The target was a bacterial acylphosphatase, a small enzyme that hydrolyses acyl phosphates. The binding site centred on the exposed face of one helix, flanked by a second helix, strand residues and loops.

Target sequence: MKAVKLTISGKVQGVGYRRWFAQYAVALGLKGYVMNLDSDAVEALLLGDDGMVAELVNRAKVGPTHAVVTDVVIVELASEQQTFTDFQIRRE

The binder was a nanobody, numbered here sequentially along its chain and not by an antibody scheme.

Starting sequence: EVQLVESGGGLVQAGGFLRLSCELRGSLPDDSVSAWFRQAPGKEREFVAGMVGDGFPAEFVKGRFTISRDNAKSTVYLQMSSLKPEDTAIYFCARFSFEEDDDETTLYEYWGRGTQVTVSS

Predicted starting complex, target first:
């Protein structure tokens, strides 16, 4: 069980990043959320299997076809303090 | 309008093989997520395998179970190998579709009725 928070920078809003991210999250059995920040960045939280979290983190550095990811800041969280039961695309 | 129909479950000896099938009746986007879950008696439903469209598969049970998709037959498979008694469960197929409308994205979930897999020692 692993929990991370990602801050993803680049051309990542308005390019289908959140939908793409959510699809891979549910395909990997992960919980959490993804949302646009007031800045040009995207924030995500992942909760689940260590290997599946690592897989999506690696994919997040590339993103969908029209995205240009320039940075991914990763912060590890206490997984026992996370209570997500699904994966959500949140509003700003 | 969208219906998922599982088949291929049954009784099998430990060390055996099964292939579960999940036929999609109706239509979903090509990039919809396909997944398998299972639920053993007294346990919560757990993720088994998934894939985005016909792209990469994700495997959970250490390479023993492989998800695949045949678009010509509108069917998703779970190839199960080296089966163990602890794999005994009801296996459900699922499809997930994220649909965007302006500022909102809605998740649509579609679930099959499940198929029983029983692995005897």

All structures and outcomes below are computed predictions, and none was checked by experiment.

In the starting model, binder D31 in CDR1 formed a salt bridge with target R19 and hydrogen-bonded to target Q23. Binder V33, V52, F56, F96 and framework F47 covered the target stretch from Q23 to G29. In CDR3, F98 lay across target R19, A22, Q23, V26 and I89, while E104 paired with target R91. Each variant was built on the baseline, the best design up to that point, and every substitution was in the binder.

In the predictions, D31E with F96S appeared to compromise binding severely. No reliable pose emerged, so only the old contacts offered clues. Glutamate kept the charge facing target R19 but lengthened its reach, and serine removed the CDR3 ring that had rested on target V26. Either could have been responsible.

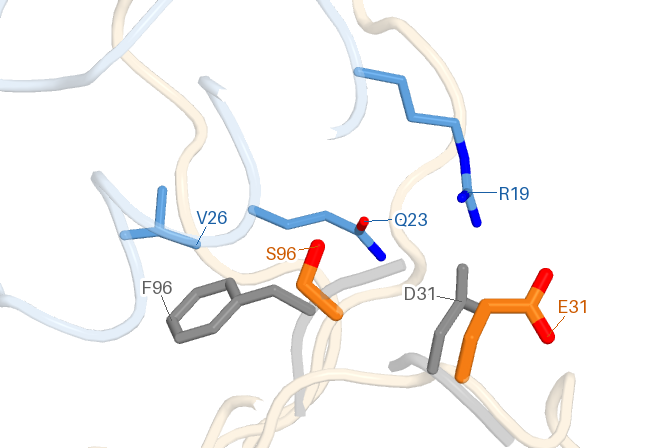
D31E and F96S overlaid on the earlier pose near target R19, Q23 and V26, with old side chains gray, new ones orange and target residues blue. The close-ups each come from a single predicted structure, whose polar contacts are dashed; the text counts only contacts that most of the models share.

The D31W, V33W and F96K variant showed much poorer predicted binding and could not be placed with confidence. It gave up the charge paired with target R19, put a bulky ring where CDR1 valine had fitted against target Q23, V26 and A27, and brought a charge to the greasy V26 contact.

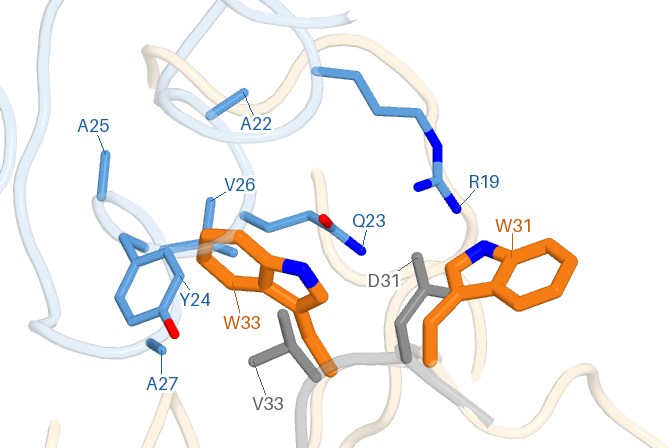
V33W and D31W overlaid on the earlier pose, beside target R19, Q23, V26 and A27.

Carrying F96G and T105A, the binder was predicted to bind far worse than the baseline, again without a dependable pose. Both substitutions trimmed CDR3 side chains, which plausibly left target V26 and I89 less well covered. Glycine may also have loosened the loop.

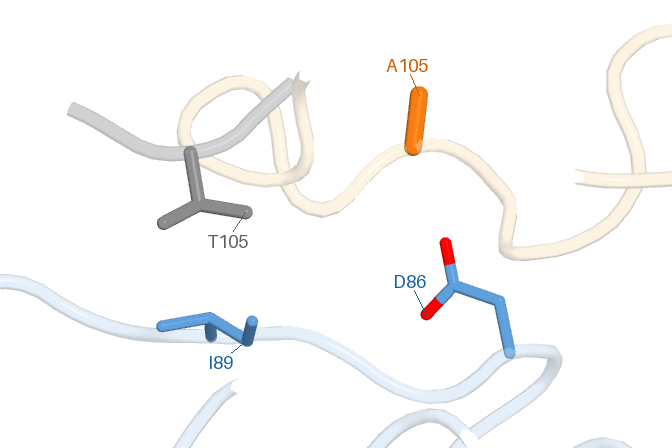
T105A overlaid on the earlier pose, near target D86 and I89.

G50K, E100D and E104D together appeared to weaken modelled binding sharply, and the pose was uncertain. Binder G50 in CDR2 had only grazed target A27, where a long, charged lysine might not fit. The aspartates shortened the CDR3 side chains that had reached target R19 and R91.

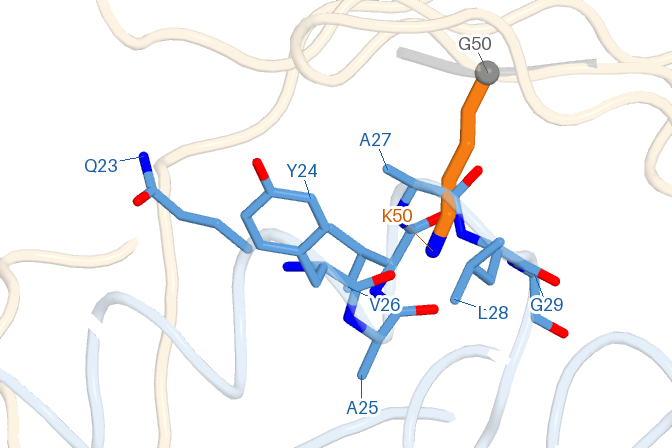
G50K overlaid on the earlier pose, facing the target stretch from Q23 to G29.

The F56N, F96S and D103F variant showed a large drop in predicted binding, with no trustworthy complex. It removed the ring lying on target Y24, L28 and R59 and the ring on target V26, as well as an acid at the fringe of target R91. Their separate costs could not be told apart.

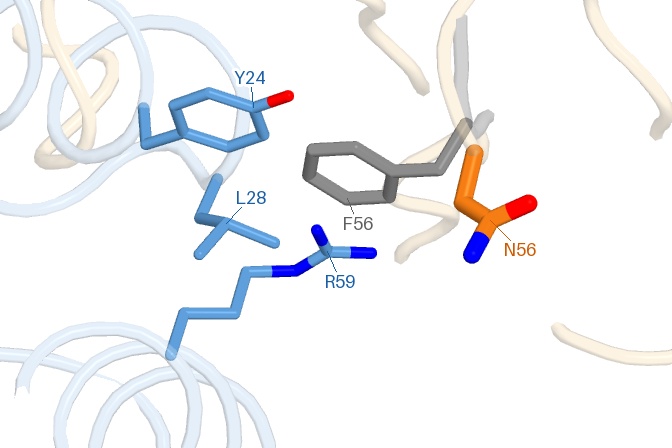
F56N overlaid on the earlier pose, near target Y24, L28 and R59.

With F56E, E59W and F98Y, the binder was expected to bind about as well as the baseline, which was retained. Binder E56 made no lasting contact, but neighbouring W59, in place of a glutamate that had skimmed target M52, covered target Y24, L28, E55 and R59. Binder Y98 kept the phenylalanine's contacts and added a hydrogen bond to the backbone of target F87. Binder A58 left target L28 and binder E100 left target R19, so gains and losses may have cancelled.

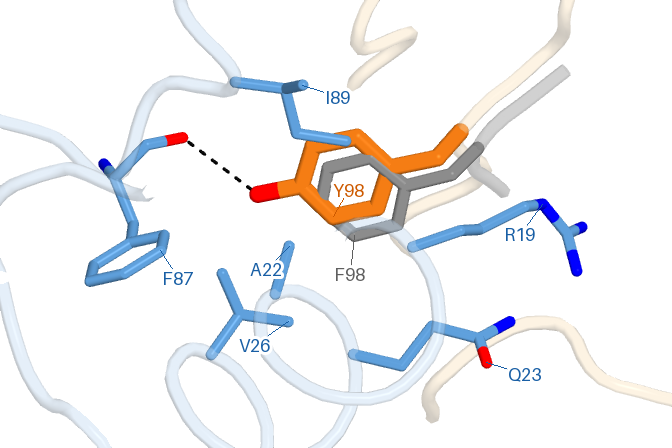
F98Y among target R19, A22, Q23, V26, F87 and I89.

According to the models, D31W with V52F appeared to compromise binding. Binder W31 lay against target R19 and kept the backbone hydrogen bond to target Q23, but lost the salt bridge and the other hydrogen bond. In a shifted pose, CDR2's F52 traded target Q23 for A27 and L28 while staying on Y24. Binder V33 came off target V26 and A27, and new CDR3 contacts apparently did not compensate.

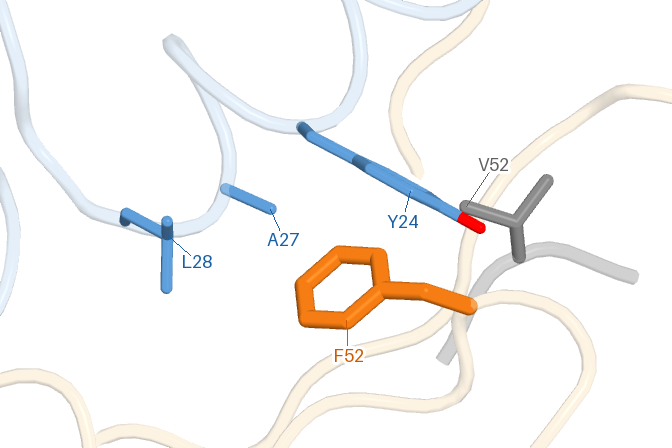
V52F near target Y24, A27 and L28, with the old binder laid onto the new pose.

The G50L and F56V variant showed much poorer computed binding. Binder L50 reached target Y24, while the smaller V56 kept only target R59. The binder shifted, costing D31 a hydrogen bond to target Q23 and pulling V33 away from target V26 and A27. Added bulk at position 50 may have displaced it.

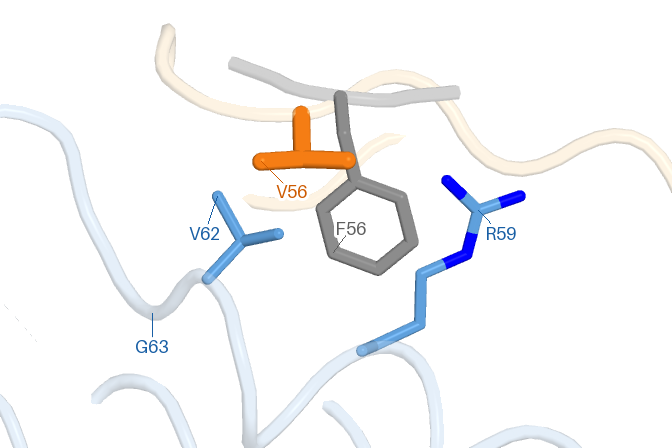
F56V near target R59, V62 and G63, with the old binder laid onto the new pose.

Carrying G50L and T105V, the binder was predicted to bind much more weakly than the baseline. Binder V105 stayed on target I89, as threonine had, and L50 pressed on target Y24 and L28. Although binder E100 gained a salt bridge to target R91, the pose moved and the same CDR1 contacts disappeared. That recurrence suggested G50L as the common cause.

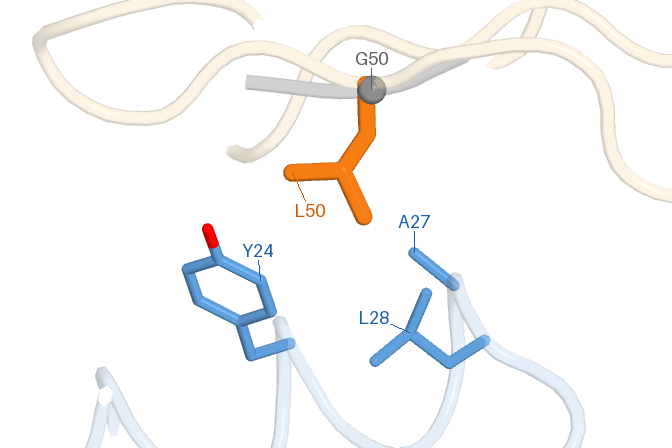
G50L near target Y24, A27 and L28, with the old binder laid onto the new pose.

V33T, F98E and E104T appeared to cut predicted binding heavily. Binder E98 formed a salt bridge with target R19 and a hydrogen bond with target Q23, but abandoned target A22, V26 and I89. Binder T33 lost target Q23, and T104 lost the salt bridge to target R91. The new polar bonds seemed a poor exchange for what was surrendered.

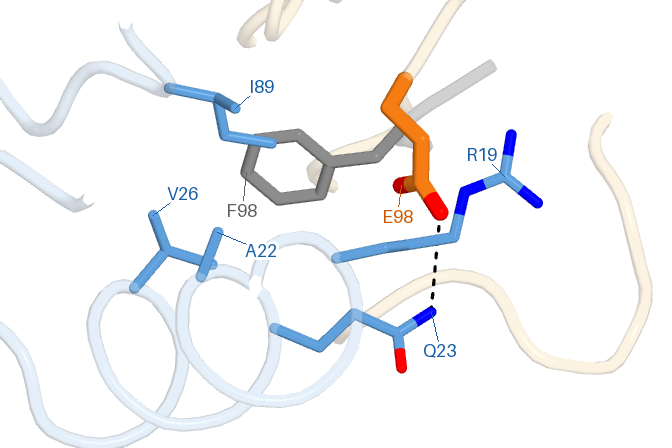
F98E beside target R19, A22, Q23, V26 and I89.

The M51N, F56Y and F96V variant showed far poorer modelled binding and no convincing pose. Binder M51 had hardly met target A27, and tyrosine preserved the ring at position 56. Suspicion fell on shrinking F96 beside target V26, though an effect of M51N on the shape of CDR2 was also possible.

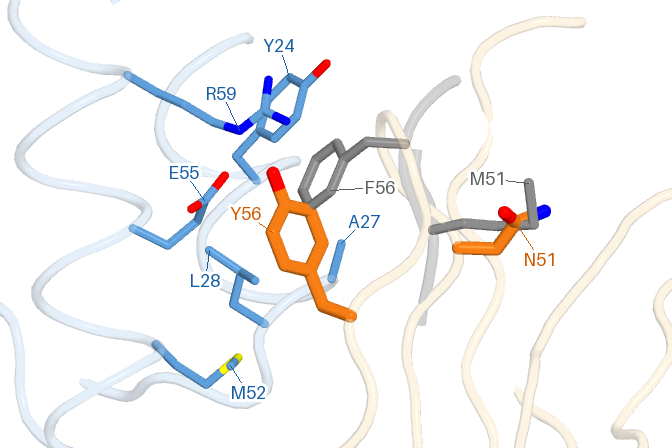
F56Y and M51N overlaid on the earlier pose, near target Y24, A27, L28 and R59.

Carrying F56Q and T105V, the binder was predicted to bind better than the baseline, and both substitutions were carried forward. Binder Q56 merely brushed target R59, so the ring there was dispensable in this setting. Valine, shaped like threonine but nonpolar, touched target R19 as well as I89. Binder E100 moved from target R19 to a salt bridge with R18, binder D103 made a backbone hydrogen bond with that same arginine, and binder A58 reached target M52. Better seating of CDR3 was a plausible explanation, but neither substitution was tested alone.

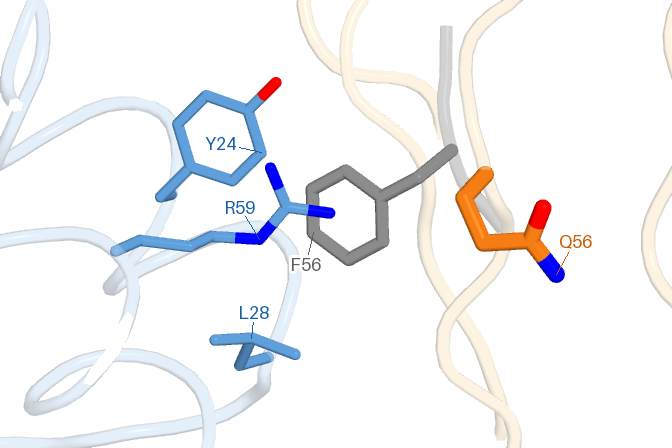
F56Q beside target Y24, L28 and R59.

Against this new baseline, G50K with F98D appeared to damage predicted binding badly, leaving no credible pose. Lysine again filled the space near target A27, and a short acid replaced the ring over target A22, V26 and I89. Shielding either charge from water would probably have been costly.

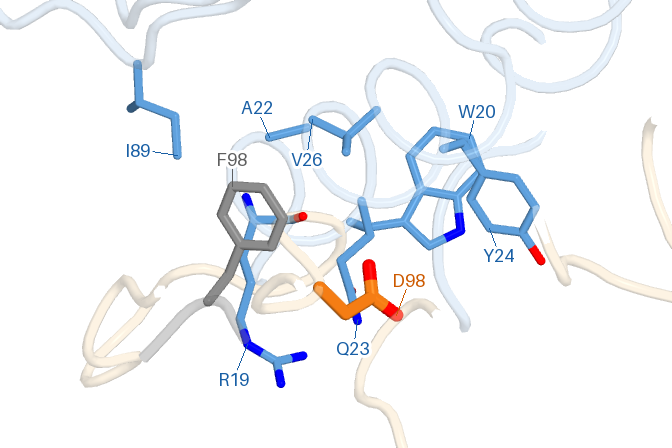
F98D overlaid on the earlier pose, near target R19, A22, Q23, V26 and I89.

The F98H and E100S variant showed much poorer predicted binding. Binder H98 held on to target R19, A22 and Q23 but not V26 or I89, and S100 could not maintain the salt bridge to target R18. Binder A58 also left target M52. A more polar ring and a lost charge pair could each have contributed.

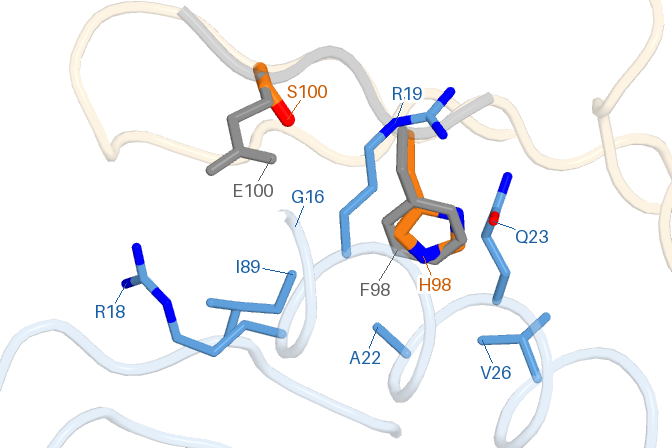
F98H and E100S near target R18, R19, A22, Q23, V26 and I89.

With D31S, F98P and E100L, the binder was expected to bind worse than the baseline. Binder S31 offered target R19 a hydrogen bond in place of a salt bridge, and L100 gave up the pairing with target R18. Binder P98 kept the backbone hydrogen bond to target R19 but covered only R19 and Q23. The contacts did not explain why this fared less badly than the preceding variant.

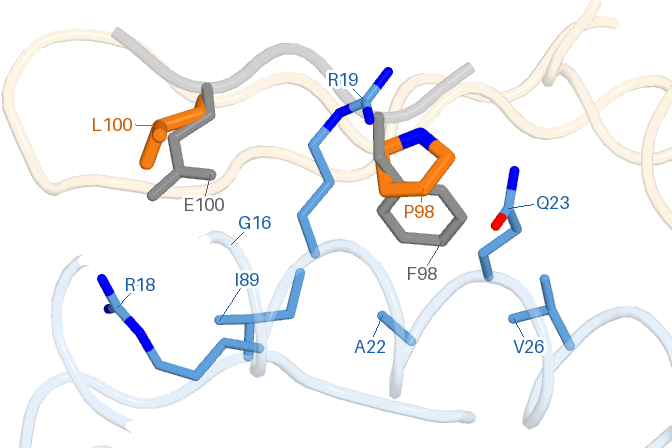
F98P and E100L near target R18, R19, A22, Q23, V26 and I89.

In the models, G50V with F98S appeared to compromise binding severely. Binder S98 hydrogen-bonded to target R19 and Q23 but left A22, V26 and I89, while binder V50 met target L28. The pose shifted, as it had with leucine at position 50, and binder D31 and V52 both lost contacts with target Q23. Extra hydrogen bonds did not rescue the fit.

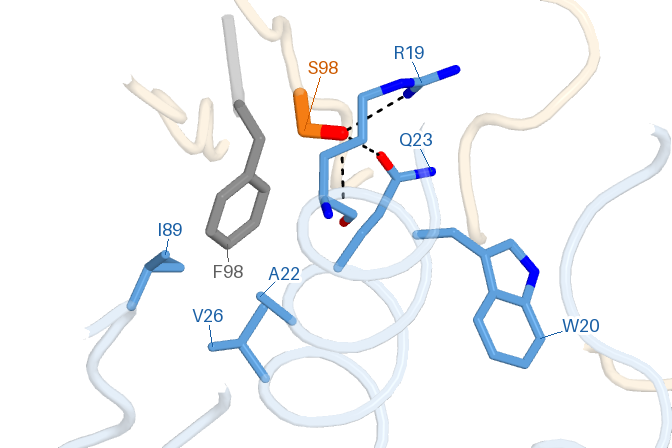
F98S near target R19, W20, A22, Q23, V26 and I89.

The V52F, Q56H and F98L variant showed better predicted binding and became the baseline, with all three substitutions kept. This time binder F52 stayed on target Q23 and Y24, and H56 settled against target L28. Binder L98 retained target R19, A22 and Q23, including the backbone hydrogen bond, but released V26 and I89. Binder L107 picked up target I89 and V105 extended to target R18, while binder A58 and F60 lost their contacts. Leucine touched the same residues as histidine had, hinting that nonpolar character mattered, although the other substitutions and the intact E100 prevented a clean comparison.

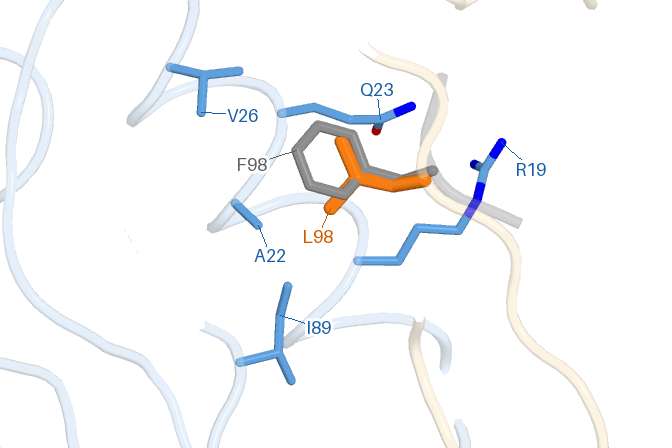
F98L beside target R19, A22, Q23, V26 and I89.

Carrying D31E and L107T, the binder was predicted to bind far worse than the baseline, with no well-defined pose. The longer acid may have upset the geometry at target R19 and Q23, and threonine offered less nonpolar surface to target I89.

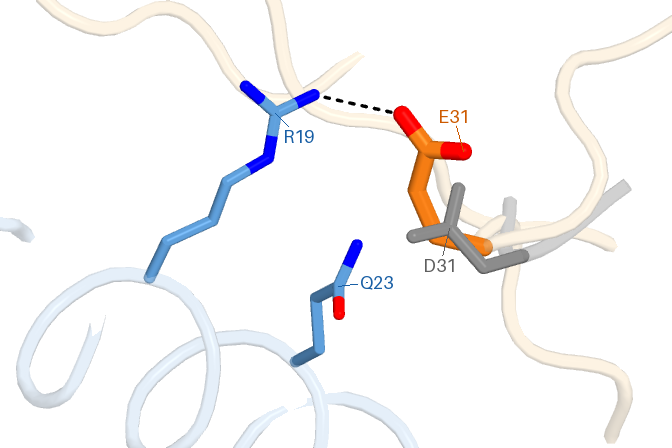
D31E overlaid on the earlier pose, near target R19 and Q23.

The best design overall therefore differed from the start by V52F, F56H, F98L and T105V. Its predicted binding was far better than the starting nanobody's, and its interface was modelled with confidence.

Final sequence: EVQLVESGGGLVQAGGFLRLSCELRGSLPDDSVSAWFRQAPGKEREFVAGMFGDGHPAEFVKGRFTISRDNAKSTVYLQMSSLKPEDTAIYFCARFSLEEDDDEVTLYEYWGRGTQVTVSS

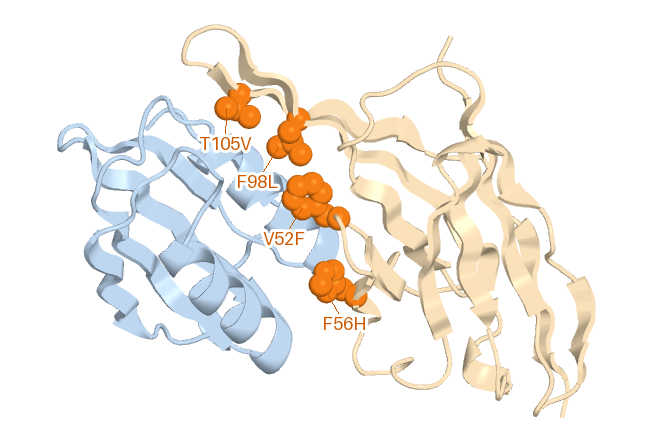
The whole final complex, with the target pale blue, the binder pale orange and side chains that differ from the start as orange spheres.

For this target, the predictions favored nonpolar cover over the central helix and acids beside the arginines, with the caveat that substitutions were always tested in groups. Binder D31 served target R19 and Q23, E100 and D103 paired with target R18, and E104 paired with target R91. The cover came from binder V33, F47, F52 and F96 over target Q23 to G29, L98 over target R19, A22 and Q23, and V105 and L107 on target I89. Position 56 was more permissive, with glutamine and histidine each appearing in an improved design.

The predictions argued against replacing binder G50, D31 or F96, since every variant that did so fared worse, and against shortening or removing the acids at 100 and 104. At position 98 they favored leucine, phenylalanine or tyrosine over charged, smaller polar or proline residues. Binder E59 ended up near the like-charged target D49, a possible repulsion that remained unresolved.